# Changes to an antibody Fv against an FeS cluster biogenesis protein

The target is a bacterial FeS cluster biogenesis domain-containing protein.

Target sequence: MISFSERAVEKVREYAGQMPEAAGKELRLFIEGVGCGGFSYGFTFDEERDGDTVVESGGLKVLVDAQSAPHLTGATVDFIEDGRGSGFTVDNPNVPDLPESGGCSGCSCG

Starting Fv, numbered sequentially along each chain: VH: QVQLVQSGAEVKKPGASVKVSCKGSGYTFVHYHYHWVRQAPGQRLEWIGEISPAASTKYYNQKFKGRVTLTVDISASTAYMELSSLRSEDTAVYYCARRPVFYSRYNYSEVWGQGTLVTVSS VL: DVVMTQSPLSLPVTPGEPASISCRSSQSLDKYGEISNLNWYLQKPGQSPQLLIYGISNRASGVPDRFSGSGSGTDFTLKISRVEAEDVGVYYCMQKFYFPPTFGQGTKVEIK

Folding the sequences together gives this model.
């Protein structure tokens, strides 16, 4: 189960209202890649597709593709505003399997 | 008109630093992520890092860790990349580019700056 | 880092003919999600790179429909159905699934 905080839901709706092309579309949360100590995440407005998991949180309908869904169980999405900046955060108990050496172990995150 | 305008070419000595600016105009600056890419003469493109002005999040390619710093000045709609401890192999054209924080899956685009040549020579 | 390997590195073409560029990744790009971060860029002579294709197969805004992308796993292809003189330049694939993002060597497309 994926959940969005009340603040996160508000911000998704705010961004959708600024984008005419988001009309009639739902938020898609997906694993965008593997980075700084774990998964990196993407958000886009998209149509529902076969195989999607549909999650409802705070009145928000969220789409998750079949590949991402197993890796997002129990994740929470928040929107943070503080003196350092603002943005969406994802707190995810799932971690990637990283059997390959690569640049992921050496990335810097702010 | 949407554009990213970068600062002019620079010639530096080894060990010096360079700070390249990337000024955006014609759009809402904080709705985009800004990433930096370089291209040494005759070489492939190389990703340096990314900064989001609306968030405190910065990502750096480990190849440049400890030498590159990304910052923004929101009031000036300008992103900056500073590279320190310059070496001759840092001679390259440095590009900034924006990509949207939120987009429709069917309407994605990027805007790139014109590039800034940084020459490091003794 | 994920190594992206392009083939061919040089591609002389006749205007009006099709062209095809291959890109191979050293790791599969679909382990944890749909492949959405395999992009193609064109750098025309003396210009900045421009995005052509994002997410394997989606054309960026304003890109003509003669450009198409396909592929999965480790093997990706950019096709130009009818090459025009304005299409000359260096084409790069890029992956952004595994940090850091990495580019292929480039494929120089030129009129023969």
């Amino acid at each position: 189960m994926i959940s969005f905080s009340e603040r996160a839901v508000e911000k998704v709706r705010e961004y959708a209202g600024q984008m005419p092309e988001a009309a009639g579309k739902e938020l898609r949360l997906f694993i965008e890649g593997v980075g700084c100590g774990g998964f990196s995440y993407g958000f886009t407005f998209d149509e529902e597709r076969d195989g999607d998991t549909v999650v409802e949180s705070g009145g928000l309908k969220v789409l998750v593709d079949a590949q991402s869904a197993p890796h997002l169980t129990g994740a929470t999405v928040d929107f943070i505003e503080d003196g350092r900046g603002s943005g969406f955060t994802v707190d995810n108990p799932n971690v990637p399997d990283l059997p390959e050496s690569g640049g992921c172990s050496g990335c810097s995150c702010g | 008109q949407v554009q990213l305008v970068q600062s002019g070419a620079e010639v530096k000595k080894p060990g010096a630093s360079v700070k390249v600016s990337c000024k955006g105009s014609g759009y809402t600056f904080v709705h985009y992520h800004y990433h930096w890419v370089r291209q040494a003469p005759g070489q492939r493109l190389e990703w340096i890092g990314e900064i989001s002005p609306a968030a405190s999040t910065k990502y750096y390619n480990q190849k440049f860790k400890g030498r590159v710093t990304l910052t923004v000045d929101i009031s000036a709609s300008t992103a900056y990349m500073e590279l320190s401890s310059l070496r001759s192999e840092d001679t390259a054209v440095y590009y900034c580019a924006r990509r949207p924080v939120f987009y429709s899956r069917y309407n994605y685009s990027e805007v790139w700056g014109q590039g800034t040549l940084v020459t490091v020579s003794s | 880092d994920v190594v992206m390997t392009q083939s061919p590195l040089s591609l002389p073409v006749t205007p009006g003919e099709p062209a095809s560029i291959s890109c191979r990744s050293s790791q599969s790009l679909d382990k944890y999600g749909e492949i959405s971060n395999l992009n193609w860029y064109l750098q025309k002579p003396g210009q900045s790179p421009q995005l052509l294709i994002y997410g394997i197969s989606n054309r960026a805004s304003g890109v003509p429909d003669r450009f198409s992308g396909s592929g999965s796993g480790t093997d990706f292809t950019l096709k130009i159905s009818r090459v025009e003189a304005e299409d000359v330049g260096v084409y790069y694939c890029m992956q952004k699934f595994y940090f850091p993002p990495t580019f292929g060597q480039g494929t120089k497309v030129e009129i023969k």

All structures and binding effects here are computed rather than measured.

## Trial 1: light F97L

Light Phe97, in CDR-L3, lies against target Glu32 and Gly33 and shares a backbone hydrogen bond with target Val34. With F97L, the predicted affinity of the binder for the target rises, and this variant becomes the running best.

Leucine keeps the hydrogen bond but gives up the packing. Elsewhere, heavy His31 meets target Tyr15, and light Tyr32 leaves target Pro96. The Fv may settle a little differently, but the local contacts do not explain the gain.

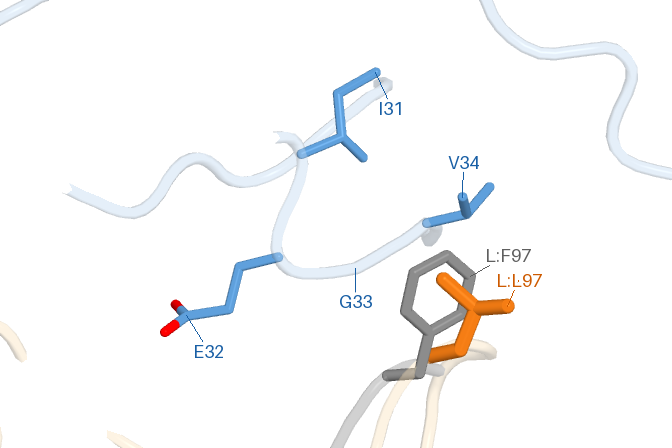
Light F97L, with the old side chain in gray, the new one in orange, and target Ile31, Glu32, Gly33 and Val34 in blue. Throughout, dashed lines are the polar contacts of just the one model drawn; the description keeps to bonds found in a majority of the models.

## Trial 2: heavy R99L and light Y32L

Heavy Arg99, in CDR-H3, forms a salt bridge with target Glu32. Light Tyr32, in CDR-L1, sits among target Ile31, Val34, Phe39 and His71, and its backbone bonds to target Ser68. Changing both to leucine appears severely detrimental to predicted binding, so neither change is kept.

No reliable bound arrangement emerges. Leucine can neither pair with a carboxylate nor fill the space of a tyrosine ring, and either loss could be responsible.

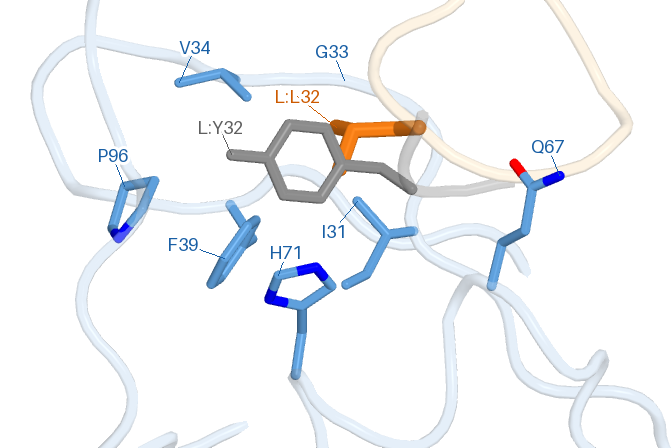
Light Y32L among target Ile31, Val34, Phe39 and His71.

## Trial 3: heavy A54L and heavy R105P

Heavy Ala54, in CDR-H2, shares a backbone hydrogen bond with target Gly87. Heavy Arg105, in CDR-H3, bonds through its backbone to target Thr44 and Phe45 and forms a salt bridge with target Asp46, close to the like charges of target Arg28 and Arg49. Here's the takeaway for A54L with R105P: modelled binding deteriorates, and the running best stands.

Heavy Leu54 bonds to the backbone of target Ser86 instead, while heavy Pro105 only grazes the target. Light Asp30 and Phe99 also lose contacts. Proline, lacking both a charge and a backbone NH, is the likelier cause, though this trial does not separate the changes.

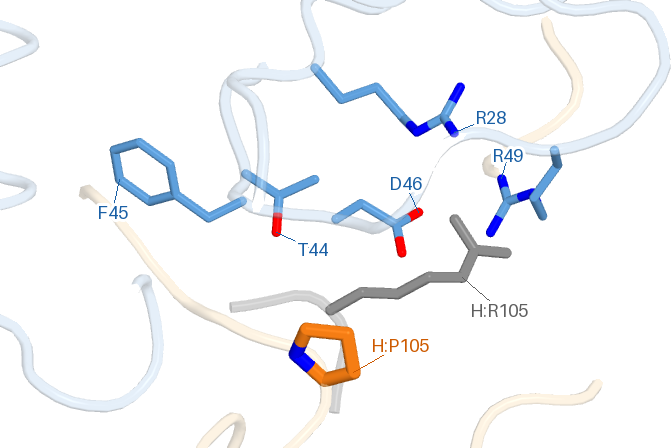
Heavy R105P beside target Arg28, Thr44, Phe45, Asp46 and Arg49.

## Trial 4: heavy S56F

Heavy Ser56, in CDR-H2, makes only glancing contact with target Arg84. For this binder, S56F is predicted to help binding, and it joins the running best.

The new ring lies along the target from Arg84 to Gly87. Glycines leave the backbone of this stretch accessible, which probably suits a flat aromatic side chain. Elsewhere, heavy Ser104 gains a hydrogen bond to target Lys25, and light Phe99 loses contact with target Cys107.

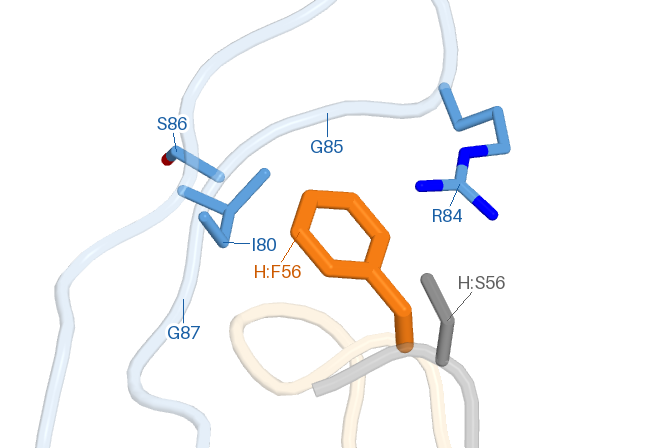
Heavy S56F alongside target Ile80 and Arg84 to Gly87.

## Trial 5: heavy V101L

Heavy Val101, in CDR-H3, just brushes target Phe43. With V101L, the computed affinity falls, so valine stays.

Leucine makes only marginal contact with target Phe43 and Phe88. Light Glu34 comes against target Asp65, and the bond from heavy Ser104 to target Lys25 disappears. These contacts offer no clear explanation, although the β-branched valine may support the loop's shape better.

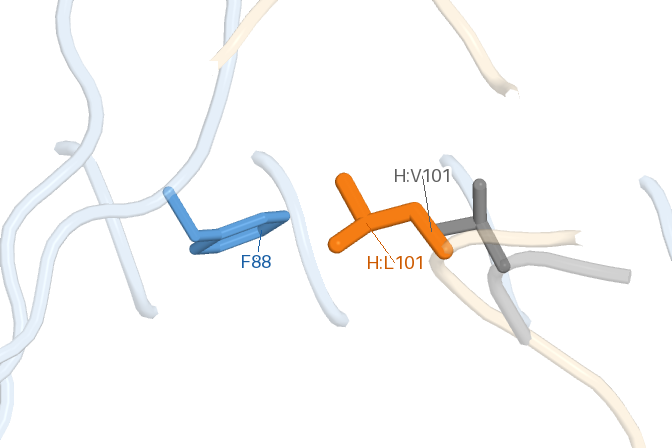
Heavy V101L near target Phe88.

## Trial 6: heavy S104T and light G33S

Heavy Ser104, in CDR-H3, rests on target Glu21 and bonds to target Lys25. Light Gly33, in CDR-L1, skims target Asp65, Gln67 and Ser68. The pairing of S104T and G33S appears beneficial to predicted binding, and both are carried forward.

Heavy Thr104 keeps the Glu21 contact without the Lys25 bond, and light Ser33 hydrogen-bonds to the backbone of target Ile31. Its neighbours, light Tyr32 and Glu34, gain backbone bonds to target Ser68 and Asp65 respectively. A better-anchored CDR-L1 is a plausible reason, but neither change is tested alone.

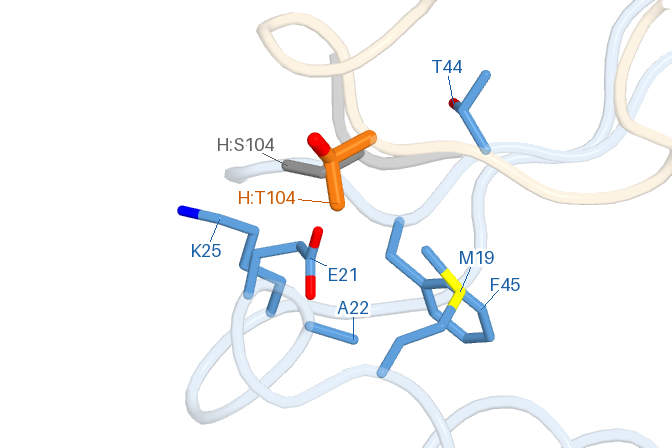
Heavy S104T with target Glu21, Ala22 and Lys25 nearby.

## Trial 7: heavy A54L

Heavy Ala54 now shares backbone hydrogen bonds with target Ser86 and Gly87. Here's the takeaway for A54L alone: predicted binding holds about steady, and the running best keeps alanine.

Leucine retains the Ser86 bond and adds no packing of its own, suggesting that this position works through its backbone. The result also points to R105P as the problem in trial 3, although the surrounding design has since changed.

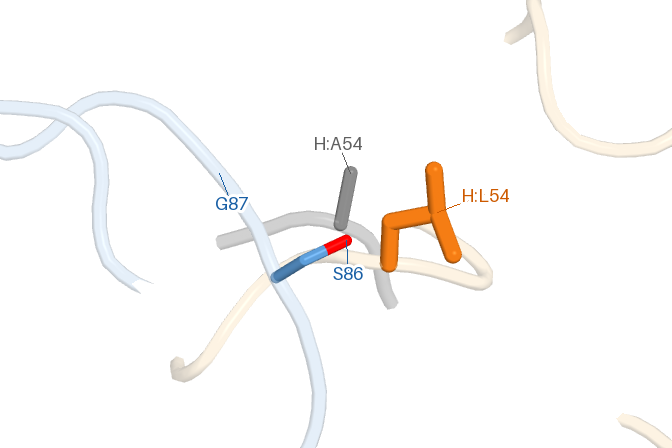
Heavy A54L next to target Ser86 and Gly87.

## Trial 8: heavy A55Y and light Y32K

Heavy Ala55, in CDR-H2, bonds backbone to backbone with target Ser86. Light Tyr32 contacts target Val34, Phe39, His71 and Pro96, with hydrogen bonds to target Ser68 and Asp97. For this binder, A55Y with Y32K is expected to hinder binding greatly, and both are dropped.

The variant cannot be placed on the target with confidence. Lysine would bring a charge into largely nonpolar surroundings, and tyrosine might crowd heavy position 55. Replacing light Tyr32 is the feature shared with trial 2, which is suggestive but not proof.

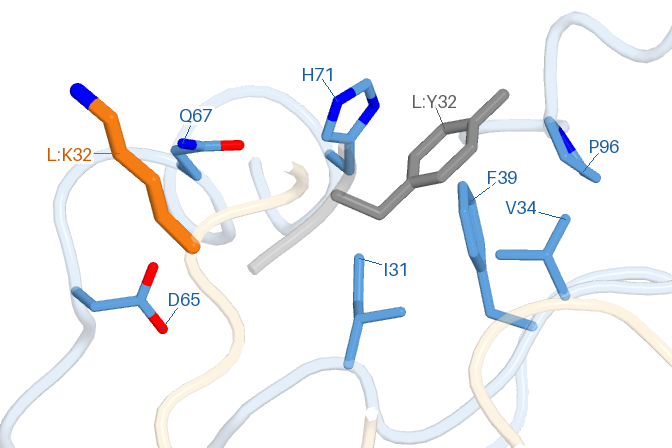
Light Y32K, laid onto the earlier design's pose, among target Val34, Phe39, His71 and Pro96.

## Trial 9: light I35M

Light Ile35, in CDR-L1, leans on target Arg28 and Phe30. With I35M, the modelled affinity stays about where it was, and isoleucine remains.

Methionine touches the same residues. This patch seems to accept either a branched or a flexible hydrophobic side chain of similar size.

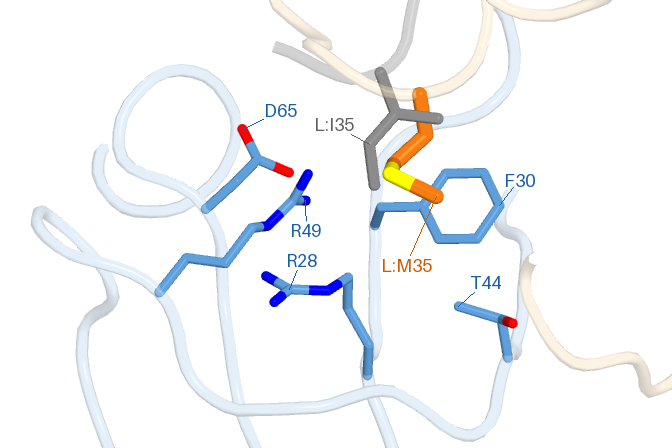
Light I35M beside target Arg28 and Phe30.

## Trial 10: heavy H31D and light F99Y

Heavy His31, in CDR-H1, lies against target Tyr15. Light Phe99, in CDR-L3, shares a backbone hydrogen bond with target Val34. Together, H31D and F99Y appear beneficial to computed binding, and both enter the running best.

Heavy Asp31 hardly reaches Tyr15. Light Tyr99 keeps its backbone bond, packs against target Gly33, Val34 and Ser40, and hydrogen-bonds to Ser40, which heavy Tyr59 now touches too. A polar partner for the added hydroxyl could explain the gain, but the credit belongs to the pair.

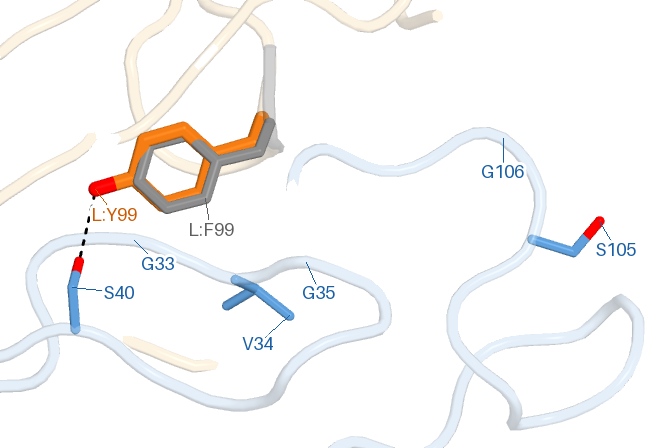
Light F99Y near target Gly33, Val34, Gly35 and Ser40.

## Trial 11: heavy A55L

Heavy Ala55 still meets the target through its backbone bond to Ser86. Here's the takeaway for A55L: predicted binding improves, and the change is kept.

Leucine exchanges that bond for packing against Phe43, on a target strand, and covering this nonpolar ring probably helps. Heavy Ala54 now bonds to the backbone of target Phe88, and heavy Asp31 to target Tyr15. Heavy Arg105 loses its bond to target Phe45 and its packing against target Asp46, so those contacts seem dispensable here.

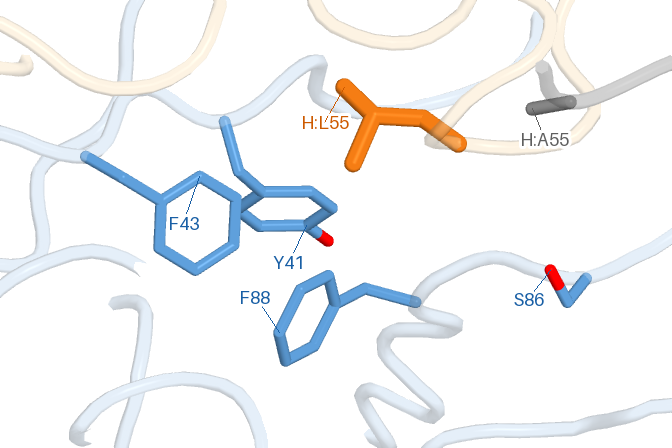
Heavy A55L with target Tyr41, Phe43, Ser86 and Phe88.

## Trial 12: heavy P53R and heavy Y106N

Heavy Pro53, in CDR-H2, and heavy Tyr106, in CDR-H3, make faint contact with target Ser86 and Glu21 respectively. For this binder, P53R with Y106N is predicted to be roughly binding-neutral, and neither is adopted.

Heavy Arg53 bonds to the backbone of target Arg84, and heavy Asn106 grazes target Lys25. Heavy Arg105 forms a salt bridge with target Asp46, while heavy Phe102 loses contact with target Val12. The new polar contacts may only repay the cost of displacing water, or the changes may offset each other.

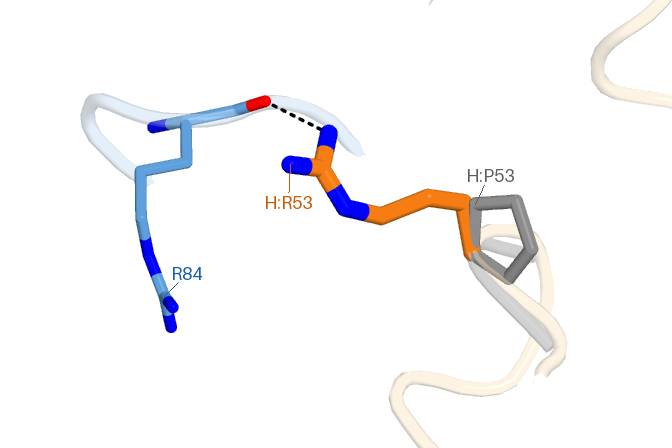
Heavy P53R beside target Arg84.

## Trial 13: light L97Y

Light Leu97 holds its backbone hydrogen bond with target Val34. L97Y appears largely inconsequential for modelled binding, so leucine stays.

Tyrosine makes the same bond, and heavy Tyr59 picks up contact with target Cys107. Since an aromatic ring does about as well as leucine here, reduced bulk alone is an unconvincing explanation for trial 1.

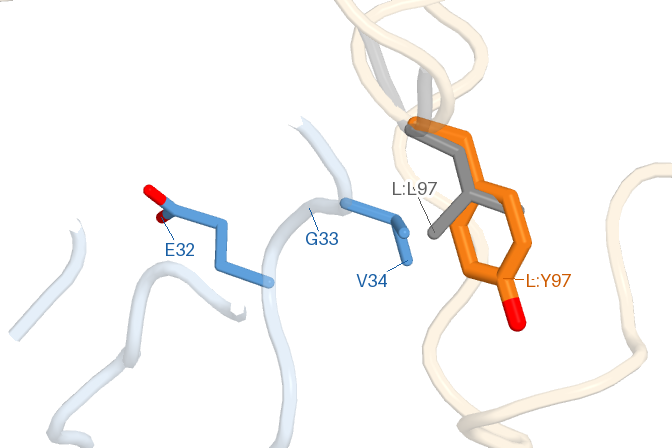
Light L97Y alongside target Glu32, Gly33 and Val34.

## Trial 14: heavy F102Y and light Y32D

Heavy Phe102, in CDR-H3, sits in a pocket of target Val12, Tyr15, Leu27, Phe43, Phe45 and Phe88. Light Tyr32 contacts target Ile31, Val34, Phe39 and His71 and bonds to target Ser68 and Asp97. With F102Y and Y32D, the predicted affinity falls sharply, and the running best is unchanged.

The modelled complex is too uncertain for its contacts to be read. Tyrosine would push a hydroxyl into a hydrophobic pocket, and aspartate would replace a well-packed ring with a short, charged group. Either or both could account for the loss.

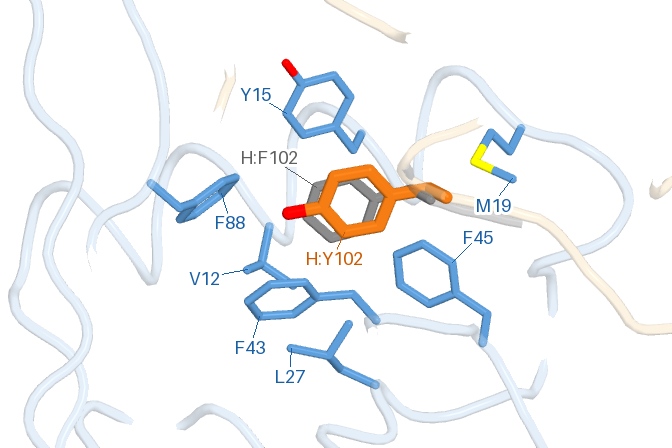
Heavy F102Y among target Val12, Tyr15, Leu27, Phe43, Phe45 and Phe88.

## The design and its target

The best design overall comes from trial 11 and is predicted to bind far better than the start. It carries heavy H31D, A55L, S56F and S104T, and light G33S, F97L and F99Y.

Final Fv: VH: QVQLVQSGAEVKKPGASVKVSCKGSGYTFVDYHYHWVRQAPGQRLEWIGEISPALFTKYYNQKFKGRVTLTVDISASTAYMELSSLRSEDTAVYYCARRPVFYTRYNYSEVWGQGTLVTVSS VL: DVVMTQSPLSLPVTPGEPASISCRSSQSLDKYSEISNLNWYLQKPGQSPQLLIYGISNRASGVPDRFSGSGSGTDFTLKISRVEAEDVGVYYCMQKLYYPPTFGQGTKVEIK

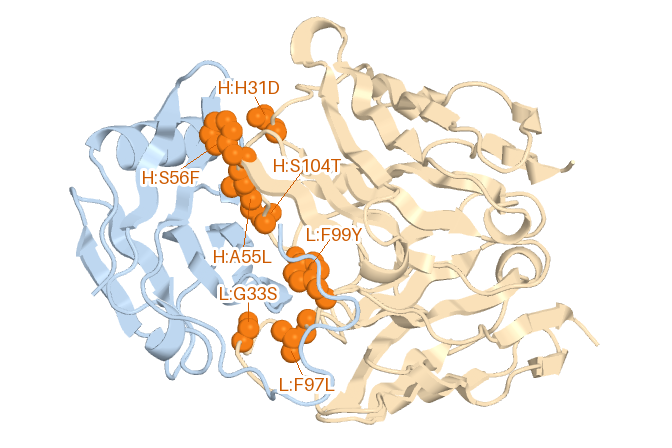
The whole final complex, with the target in pale blue, the binder in pale orange and the side chains that differ from the start as orange spheres.

The predictions favor a binder with two aromatic anchors: heavy Phe102 in the target's hydrophobic pocket, and light Tyr32 against target Val34, Phe39 and His71. Heavy Arg99 supplies a positive partner for target Glu32. The case for these residues rests on contacts and paired changes, since none is replaced alone.

Around them, the favored side chains are leucine at heavy 55 for target Phe43, and a flat ring at heavy 56 for the target's Arg84 to Gly87 stretch. Hydroxyl-bearing light Ser33 and Tyr99, each introduced with another change, find partners in target Ile31 and Ser40. Heavy 54 and light 97 bond through their backbones and tolerate some variation, while light 35 accepts isoleucine or methionine.

The predictions argue against leucine at heavy 101 and, less directly, proline at heavy 105 or added polarity at heavy 102. Above all, they favor keeping the ring at light 32, because every variant that replaces it fares far worse.